The problem at this site is to cover greasy side chains while satisfying the polar groups among them. The target, an HTH asnC-type domain-containing protein from Candidatus Woesearchaeota, offers a strand edge with backbone groups free to pair, next to a patch of leucine, methionine and tyrosine bordered by charges. All structures here are predicted, and every change in binding is a model's judgment of them, not a measurement.

Target sequence: MKLNERDIQLVRELRTNSRKSIALISRELGIPVSTIFDRISQMEGPVIKRYATLLDFSKMGYLLRVCYMIKSSESAKDELKDFLLMYPRTNTLMRINNGFDFYAEMVFRSMSEMEDFQERLKEQGAVAAEGHYILSEIKQEAFLSKEQTSP

Starting minibinder: EFFLRFNLRGALELIEVLEERLERVVADLADADDDDDDDADDRRRSARRRRAEIRRLRRSIREFRRYLRRKLASSSFTFSSSS

Here is the predicted structure of the unmutated complex.
Amino acid sequence: MKLNERDIQLVRELRTNSRKSIALISRELGIPVSTIFDRISQMEGPVIKRYATLLDFSKMGYLLRVCYMIKSSESAKDELKDFLLMYPRTNTLMRINNGFDFYAEMVFRSMSEMEDFQERLKEQGAVAAEGHYILSEIKQEAFLSKEQTSP
Amino acid sequence: EFFLRFNLRGALELIEVLEERLERVVADLADADDDDDDDADDRRRSARRRRAEIRRLRRSIREFRRYLRRKLASSSFTFSSSS
Repeated sequence: MKLNERDIQLVRELRTNSRKSIALISRELGIPVSTIFDRISQMEGPVIKRYATLLDFSKMGYLLRVCYMIKSSESAKDELKDFLLMYPRTNTLMRINNGFDFYAEMVFRSMSEMEDFQERLKEQGAVAAEGHYILSEIKQEAFLSKEQTSP
Repeated sequence: EFFLRFNLRGALELIEVLEERLERVVADLADADDDDDDDADDRRRSARRRRAEIRRLRRSIREFRRYLRRKLASSSFTFSSSS
């Protein structure tokens, strides 16, 4: 699917706030409401994977966020991937390189939950992991949003 | 042997960040009580949210400090080194 300049403007609006009314977007961009509706509908599937809500996990009692880079034993890589994919506290899972196989962002309510995960990680064939506490969130999901545009 | 690079300094840094956030929220609650007489319902809702956040921060800081004390009391405070 090819995106023109108008489509990119719509993407920026949706990336910033997908609950913003089509009427308001129409007035701000000078694009007819029906055109906005049609283009968004055409982008759903080919470009827009799904709509999701960004949450402040700390306000829900999840004050422990940890990023892991994980190295699997060669024989356990697929099993470890499946374990990480299905683990209830996994917020993000990526395949990476340069000495590690996976990057996983985990969200916990307690150090006990974190320790439980780490023990199961070892049991599932991880041979190394590097963990980093997320101390604060500075910018999230900003690419192709109005936060990335400066005058 | 499973090697986890994840140390006590990291836990201390997290606790420090959370304590700084707690101080800010406490200060913000005090400032809102002091001078602003906007909508009383909005002020009450904002105060409830801030007090809830303070309770969550204090609870987590206590749990994280307890975890740290447990690790310091065990042989796990030796640096993990591959040999």

The binder's N-terminal loop runs along the target strand from V127 to G131. Its first helix lies against target Y133 and L135, and its second crosses target L63, M111 and E115. Each candidate is built on the working design, the best so far, and compared with it.

The first replacement is F to H at position 64, where the second helix rests on target M111. This is predicted to impair binding. Histidine still meets M111, but binder E63 loses its hold on target S110 and M111. A polar ring probably suits the methionine less well. The working design stays.

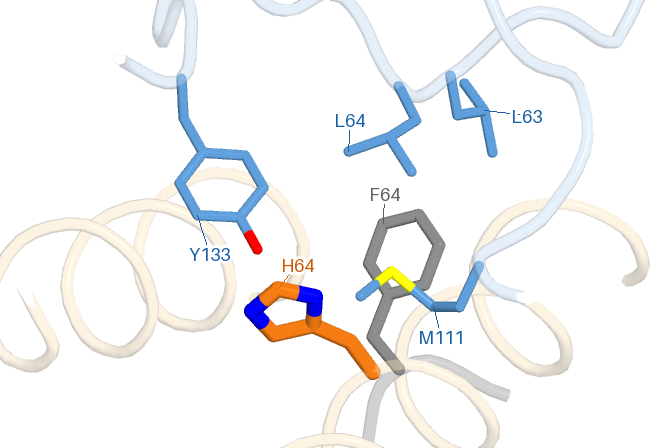
F to H at position 64 near target L63, L64, M111 and Y133, with the old side chain gray, the new one orange and target residues blue. Only one of the repeated predictions is pictured each time, with dashes for its possible hydrogen bonds; the description keeps to bonds found in a majority of the models.

Two second-helix replacements follow: L to Y at position 57, which touches target L63, and Y to F at position 67, which lies across target M111, M114 and E115. The pair is predicted to be tolerated. Both new rings keep those partners, suggesting that the hydroxyl at 67 is dispensable here. With no gain, neither is kept.

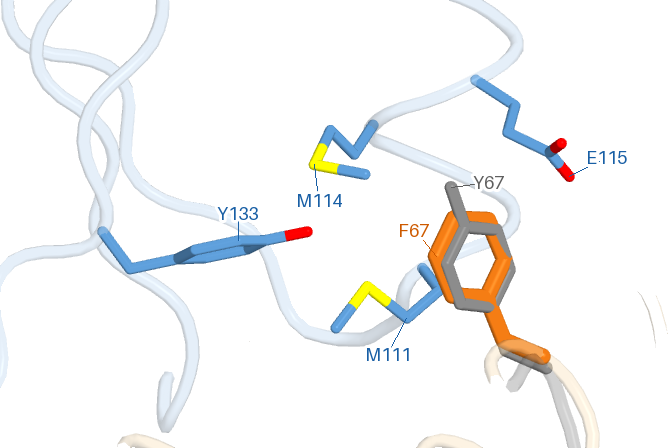
Y to F at position 67, with target M111, M114, E115 and Y133.

The next candidate combines R to K at position 5 with E to Y at position 63. The arginine pairs its backbone with target A129 and G131 and forms a salt bridge to E130; the glutamate touches target S110 and M111 and hydrogen-bonds to the M111 backbone. The model predicts weaker binding, and both are dropped. Lysine preserves the arginine's interactions, whereas tyrosine retains only S110, and binder L14 slips off target Y133. The lost backbone bond is a plausible cause, though neither replacement is isolated.

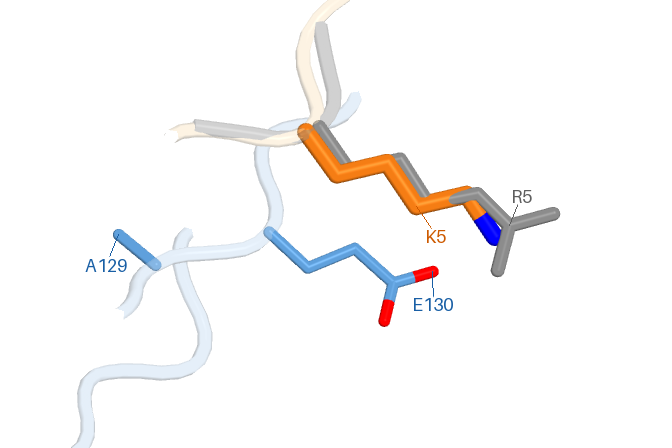
R to K at position 5, with target A129 and E130.

F to Y at position 3, whose backbone pairs with target V127 and A129, comes with F to L at position 64, against target M111. Together they are predicted to be damaging and are set aside. The same partners remain, so the contacts do not explain the loss. Leucine may cover M111 less fully, but the added hydroxyl could also be responsible.

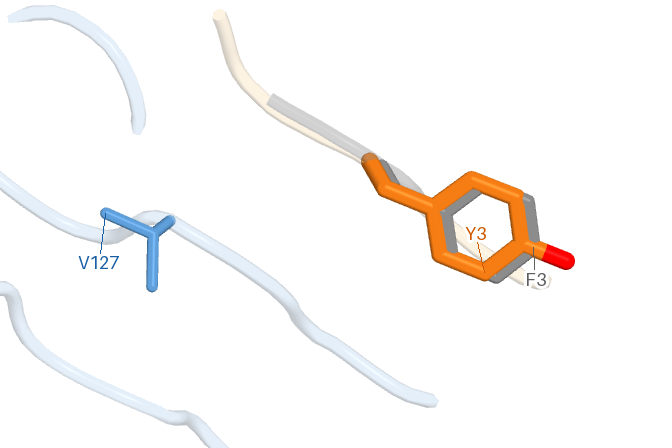
F to Y at position 3, with target V127.

R to M at position 5, the salt-bridge partner of target E130, is joined by R to Q at position 21, a first-helix residue grazing target S58, L63 and L135. Predicted binding holds level, and the working design stands. Methionine gives up the salt bridge but keeps the backbone bonds, while glutamine brushes only S58. The charge at 5 may contribute little.

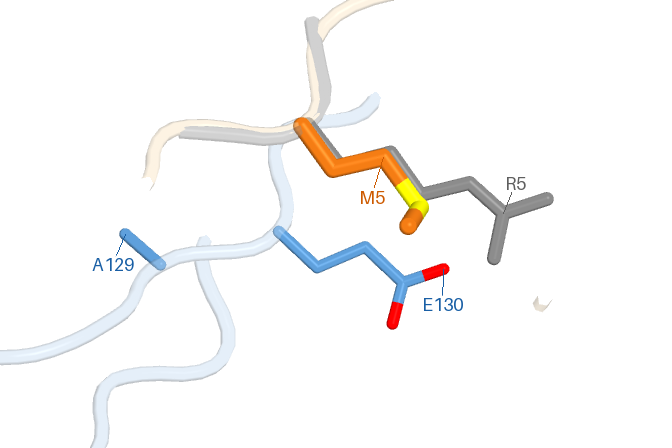
R to M at position 5, with target A129 and E130.

Another candidate has E to V at position 1, in faint contact with target V127, and R to A at position 5, beside target E130. These are predicted to be tolerated, without earning a place. Valine remains peripheral. Alanine loses the salt bridge and the bond to G131 but still pairs with A129, which may be enough to anchor the loop.

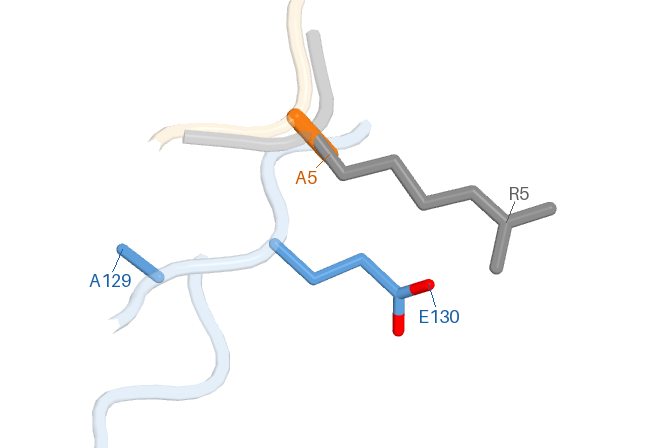
R to A at position 5, with target A129 and E130.

R to K at position 5, on the target strand, returns with R to D at position 21, near target S58, L63 and L135. No change in binding is predicted, and neither is retained. Lysine keeps the E130 salt bridge, and aspartate makes no lasting contact. This points toward tyrosine 63 as the earlier liability.

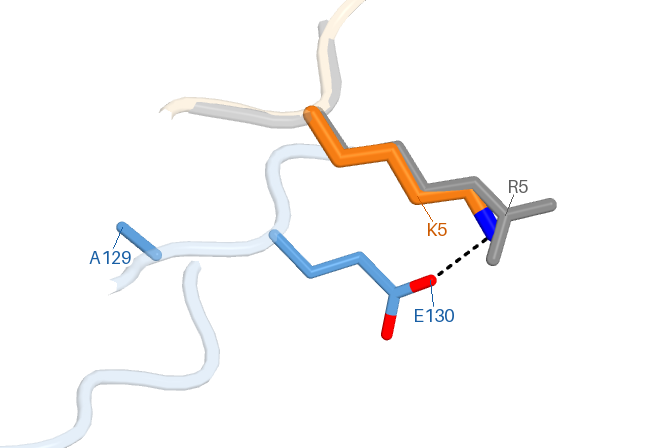
R to K at position 5, with target A129 and E130.

L to M at position 14, against target Y133 and L135, is paired with R to F at position 56, which touches target K59 and hydrogen-bonds to the S58 backbone. The combination is predicted to impair binding and is discarded. Methionine keeps the leucine's partners, but phenylalanine shifts to target G61 and L63, and binder E63 lets go of S110 and M111. Losing polar anchors along the second helix may outweigh the new packing.

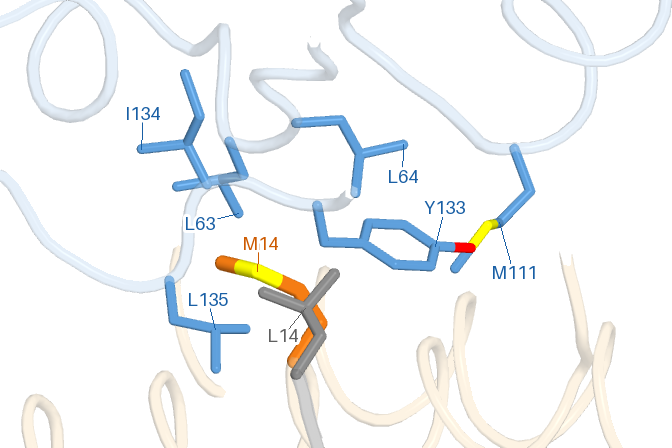
L to M at position 14, with target L63, L64, M111, Y133, I134 and L135.

R to A at position 5 now accompanies R to H at position 70, whose arginines form salt bridges to target E130 and E115, respectively. Binding is predicted to stay about the same, so the working design does too. Both bridges vanish, but alanine keeps the backbone pairing and binder Y67 gains a hydrogen bond to E115, perhaps in compensation.

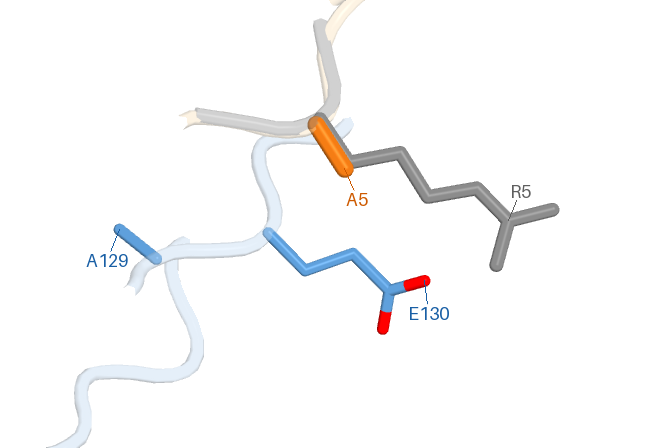
R to A at position 5, with target A129 and E130.

Next come F to S at position 2, which sits among target L121, K122 and A126 through A129, and A to L at position 11, where the first helix faces target Y133. This candidate is predicted to improve binding and becomes the working design. Serine has no steady partner, but binder F3 takes over L121, K122 and A126, giving up its backbone bond to V127. Leucine reaches M111 as well as Y133. Fuller hydrophobic packing and a reseated loop could each contribute.

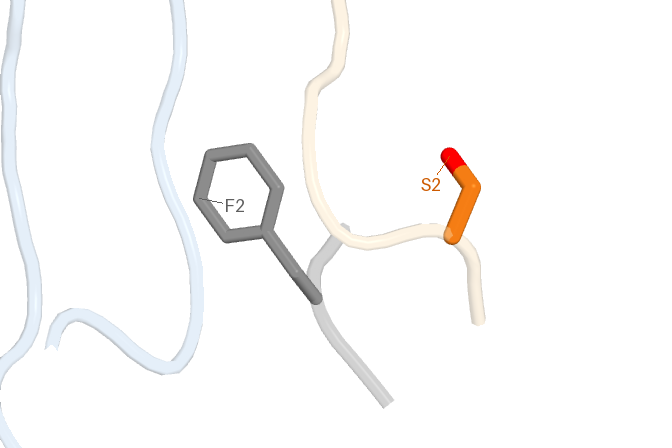
F to S at position 2, with the old binder laid onto the new pose and no target residue near enough to draw.

F to M at position 6 alters a loop residue now surrounded by target V66, Y68, M114, Q118 and G131 through Y133. The replacement is predicted to be advantageous and is carried forward. Methionine touches only V66, M114, G131 and Y133. The narrower contact does not itself explain the gain; a flexible chain may fit this hollow with less strain than a ring.

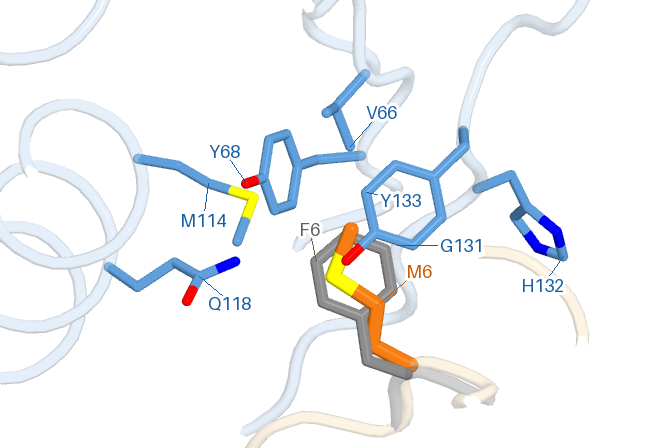
F to M at position 6, with target V66, Y68, M114, Q118, G131, H132 and Y133.

S to A at position 60 changes a second-helix residue that now just brushes target L63. Its predicted effect on binding is neutral. Alanine settles against the leucine, probably adding too little surface to matter, and serine stays.

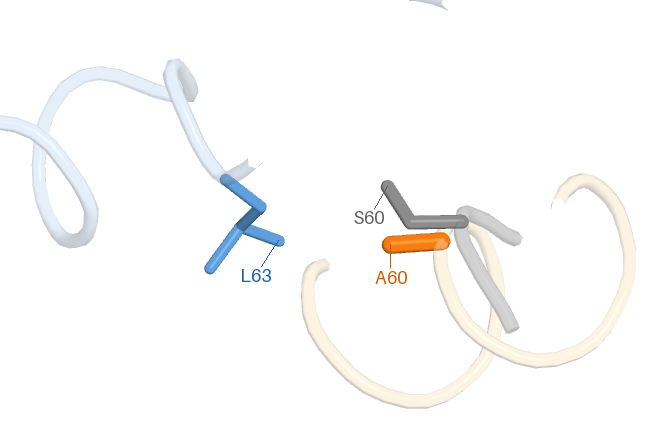
S to A at position 60, with target L63.

E to H at position 53, beside target K59, is combined with F to H at position 64, on target M111. Impaired binding is predicted, and the pair is rejected. Histidine 53 moves to target S58. Histidine 64 stays on M111, while binder M6 loses M114 and binder R21 and Y67 lose hydrogen bonds to S58 and E115. The earlier result at 64 makes that replacement a suspect.

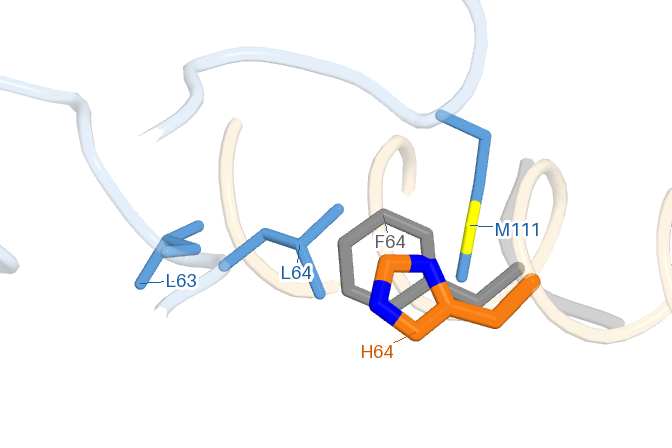
F to H at position 64, with target L63, L64 and M111.

F to H at position 64, against target M111, is then made alone. Again it is predicted to be damaging, and phenylalanine stays. The M111 contact survives, but target E115 loses binder Y67 and K71 while gaining R70. The repeat supports a preference for a large nonpolar ring here.

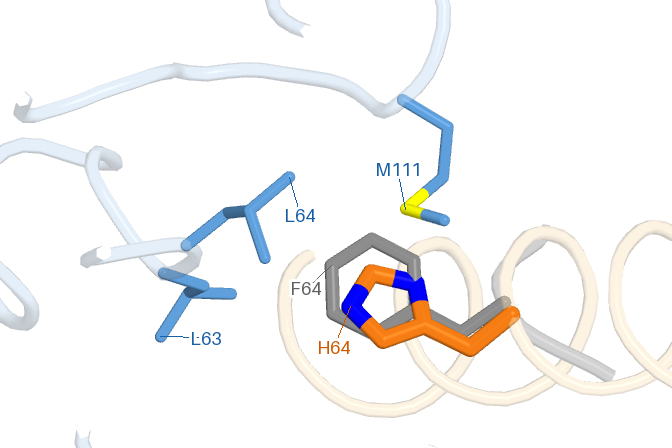
F to H at position 64, with target L63, L64 and M111.

E to Q at position 13, against target L135, comes with E to D at position 63, which touches target S110 and bonds to the M111 backbone. The two are predicted to improve binding, and both enter the working design. Each keeps its partners, while target E115 trades its Y67 hydrogen bond for a salt bridge with binder R70. Glutamine removes a charge beside a leucine, and the shorter aspartate may cap the target helix starting at M111 more neatly. Their shares cannot be separated.

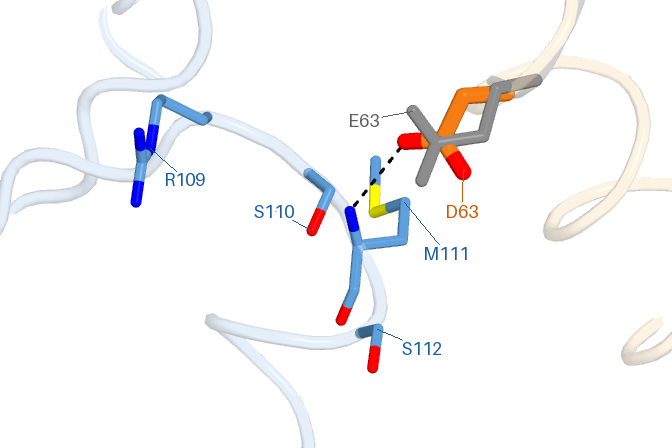
E to D at position 63, with target R109, S110, M111 and S112.

A to G at position 27 and S to A at position 74 affect the first and second helices at sites with no steady target contact. They are predicted to be tolerated. Both stay clear of the interface, which likely explains the unchanged result, and neither is adopted.

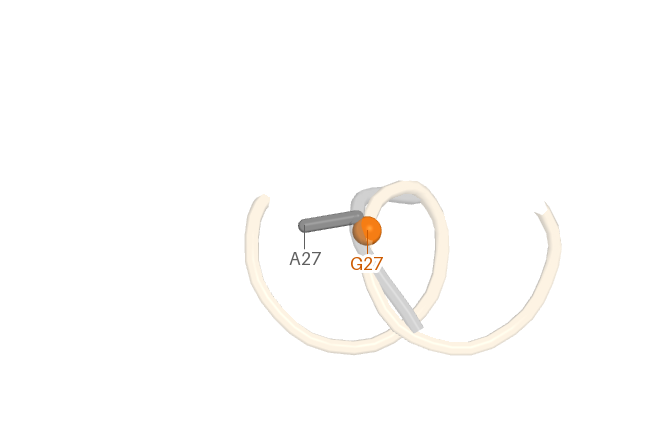
A to G at position 27, with no target residue near enough to draw.

The best design overall carries S2, M6, L11, Q13 and D63. It is predicted to bind far better than the start, with a confidently modelled interface.

Final minibinder: ESFLRMNLRGLLQLIEVLEERLERVVADLADADDDDDDDADDRRRSARRRRAEIRRLRRSIRDFRRYLRRKLASSSFTFSSSS

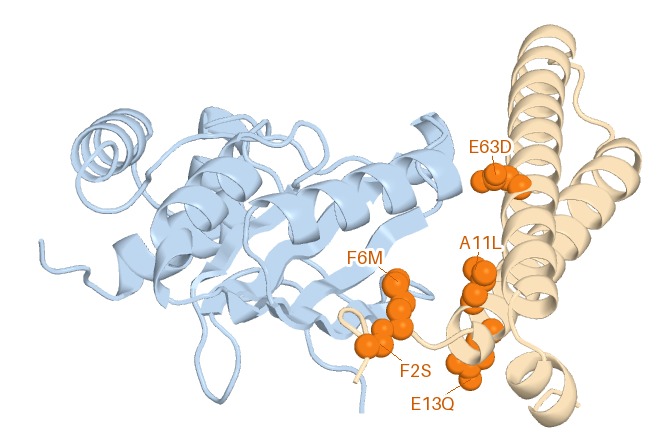
The whole final complex, with the target pale blue, the binder pale orange and side chains that differ from the start as orange spheres.

For this target, the predictions favor a loop whose backbone pairs with A129 and G131, with binder F3 against target L121 and K122 and a flexible nonpolar M6 against V66, M114 and Y133. The side chain at 5 can vary widely. On the first helix, they favor a design with L11, L14 and V17 covering target M111, Y133 and L135, and a neutral Q13 alongside. On the second, they favor F64 and an aromatic residue at 67 over M111, with a short acid at 63 bonding to its backbone. The salt bridges from 5 and 70 appear dispensable.

The clearest thing to avoid is histidine at 64. Tyrosine at 3 or 63, leucine at 64, methionine at 14, histidine at 53 and phenylalanine at 56 also appear in candidates with weaker predicted binding, but only in pairs, so their individual costs remain uncertain.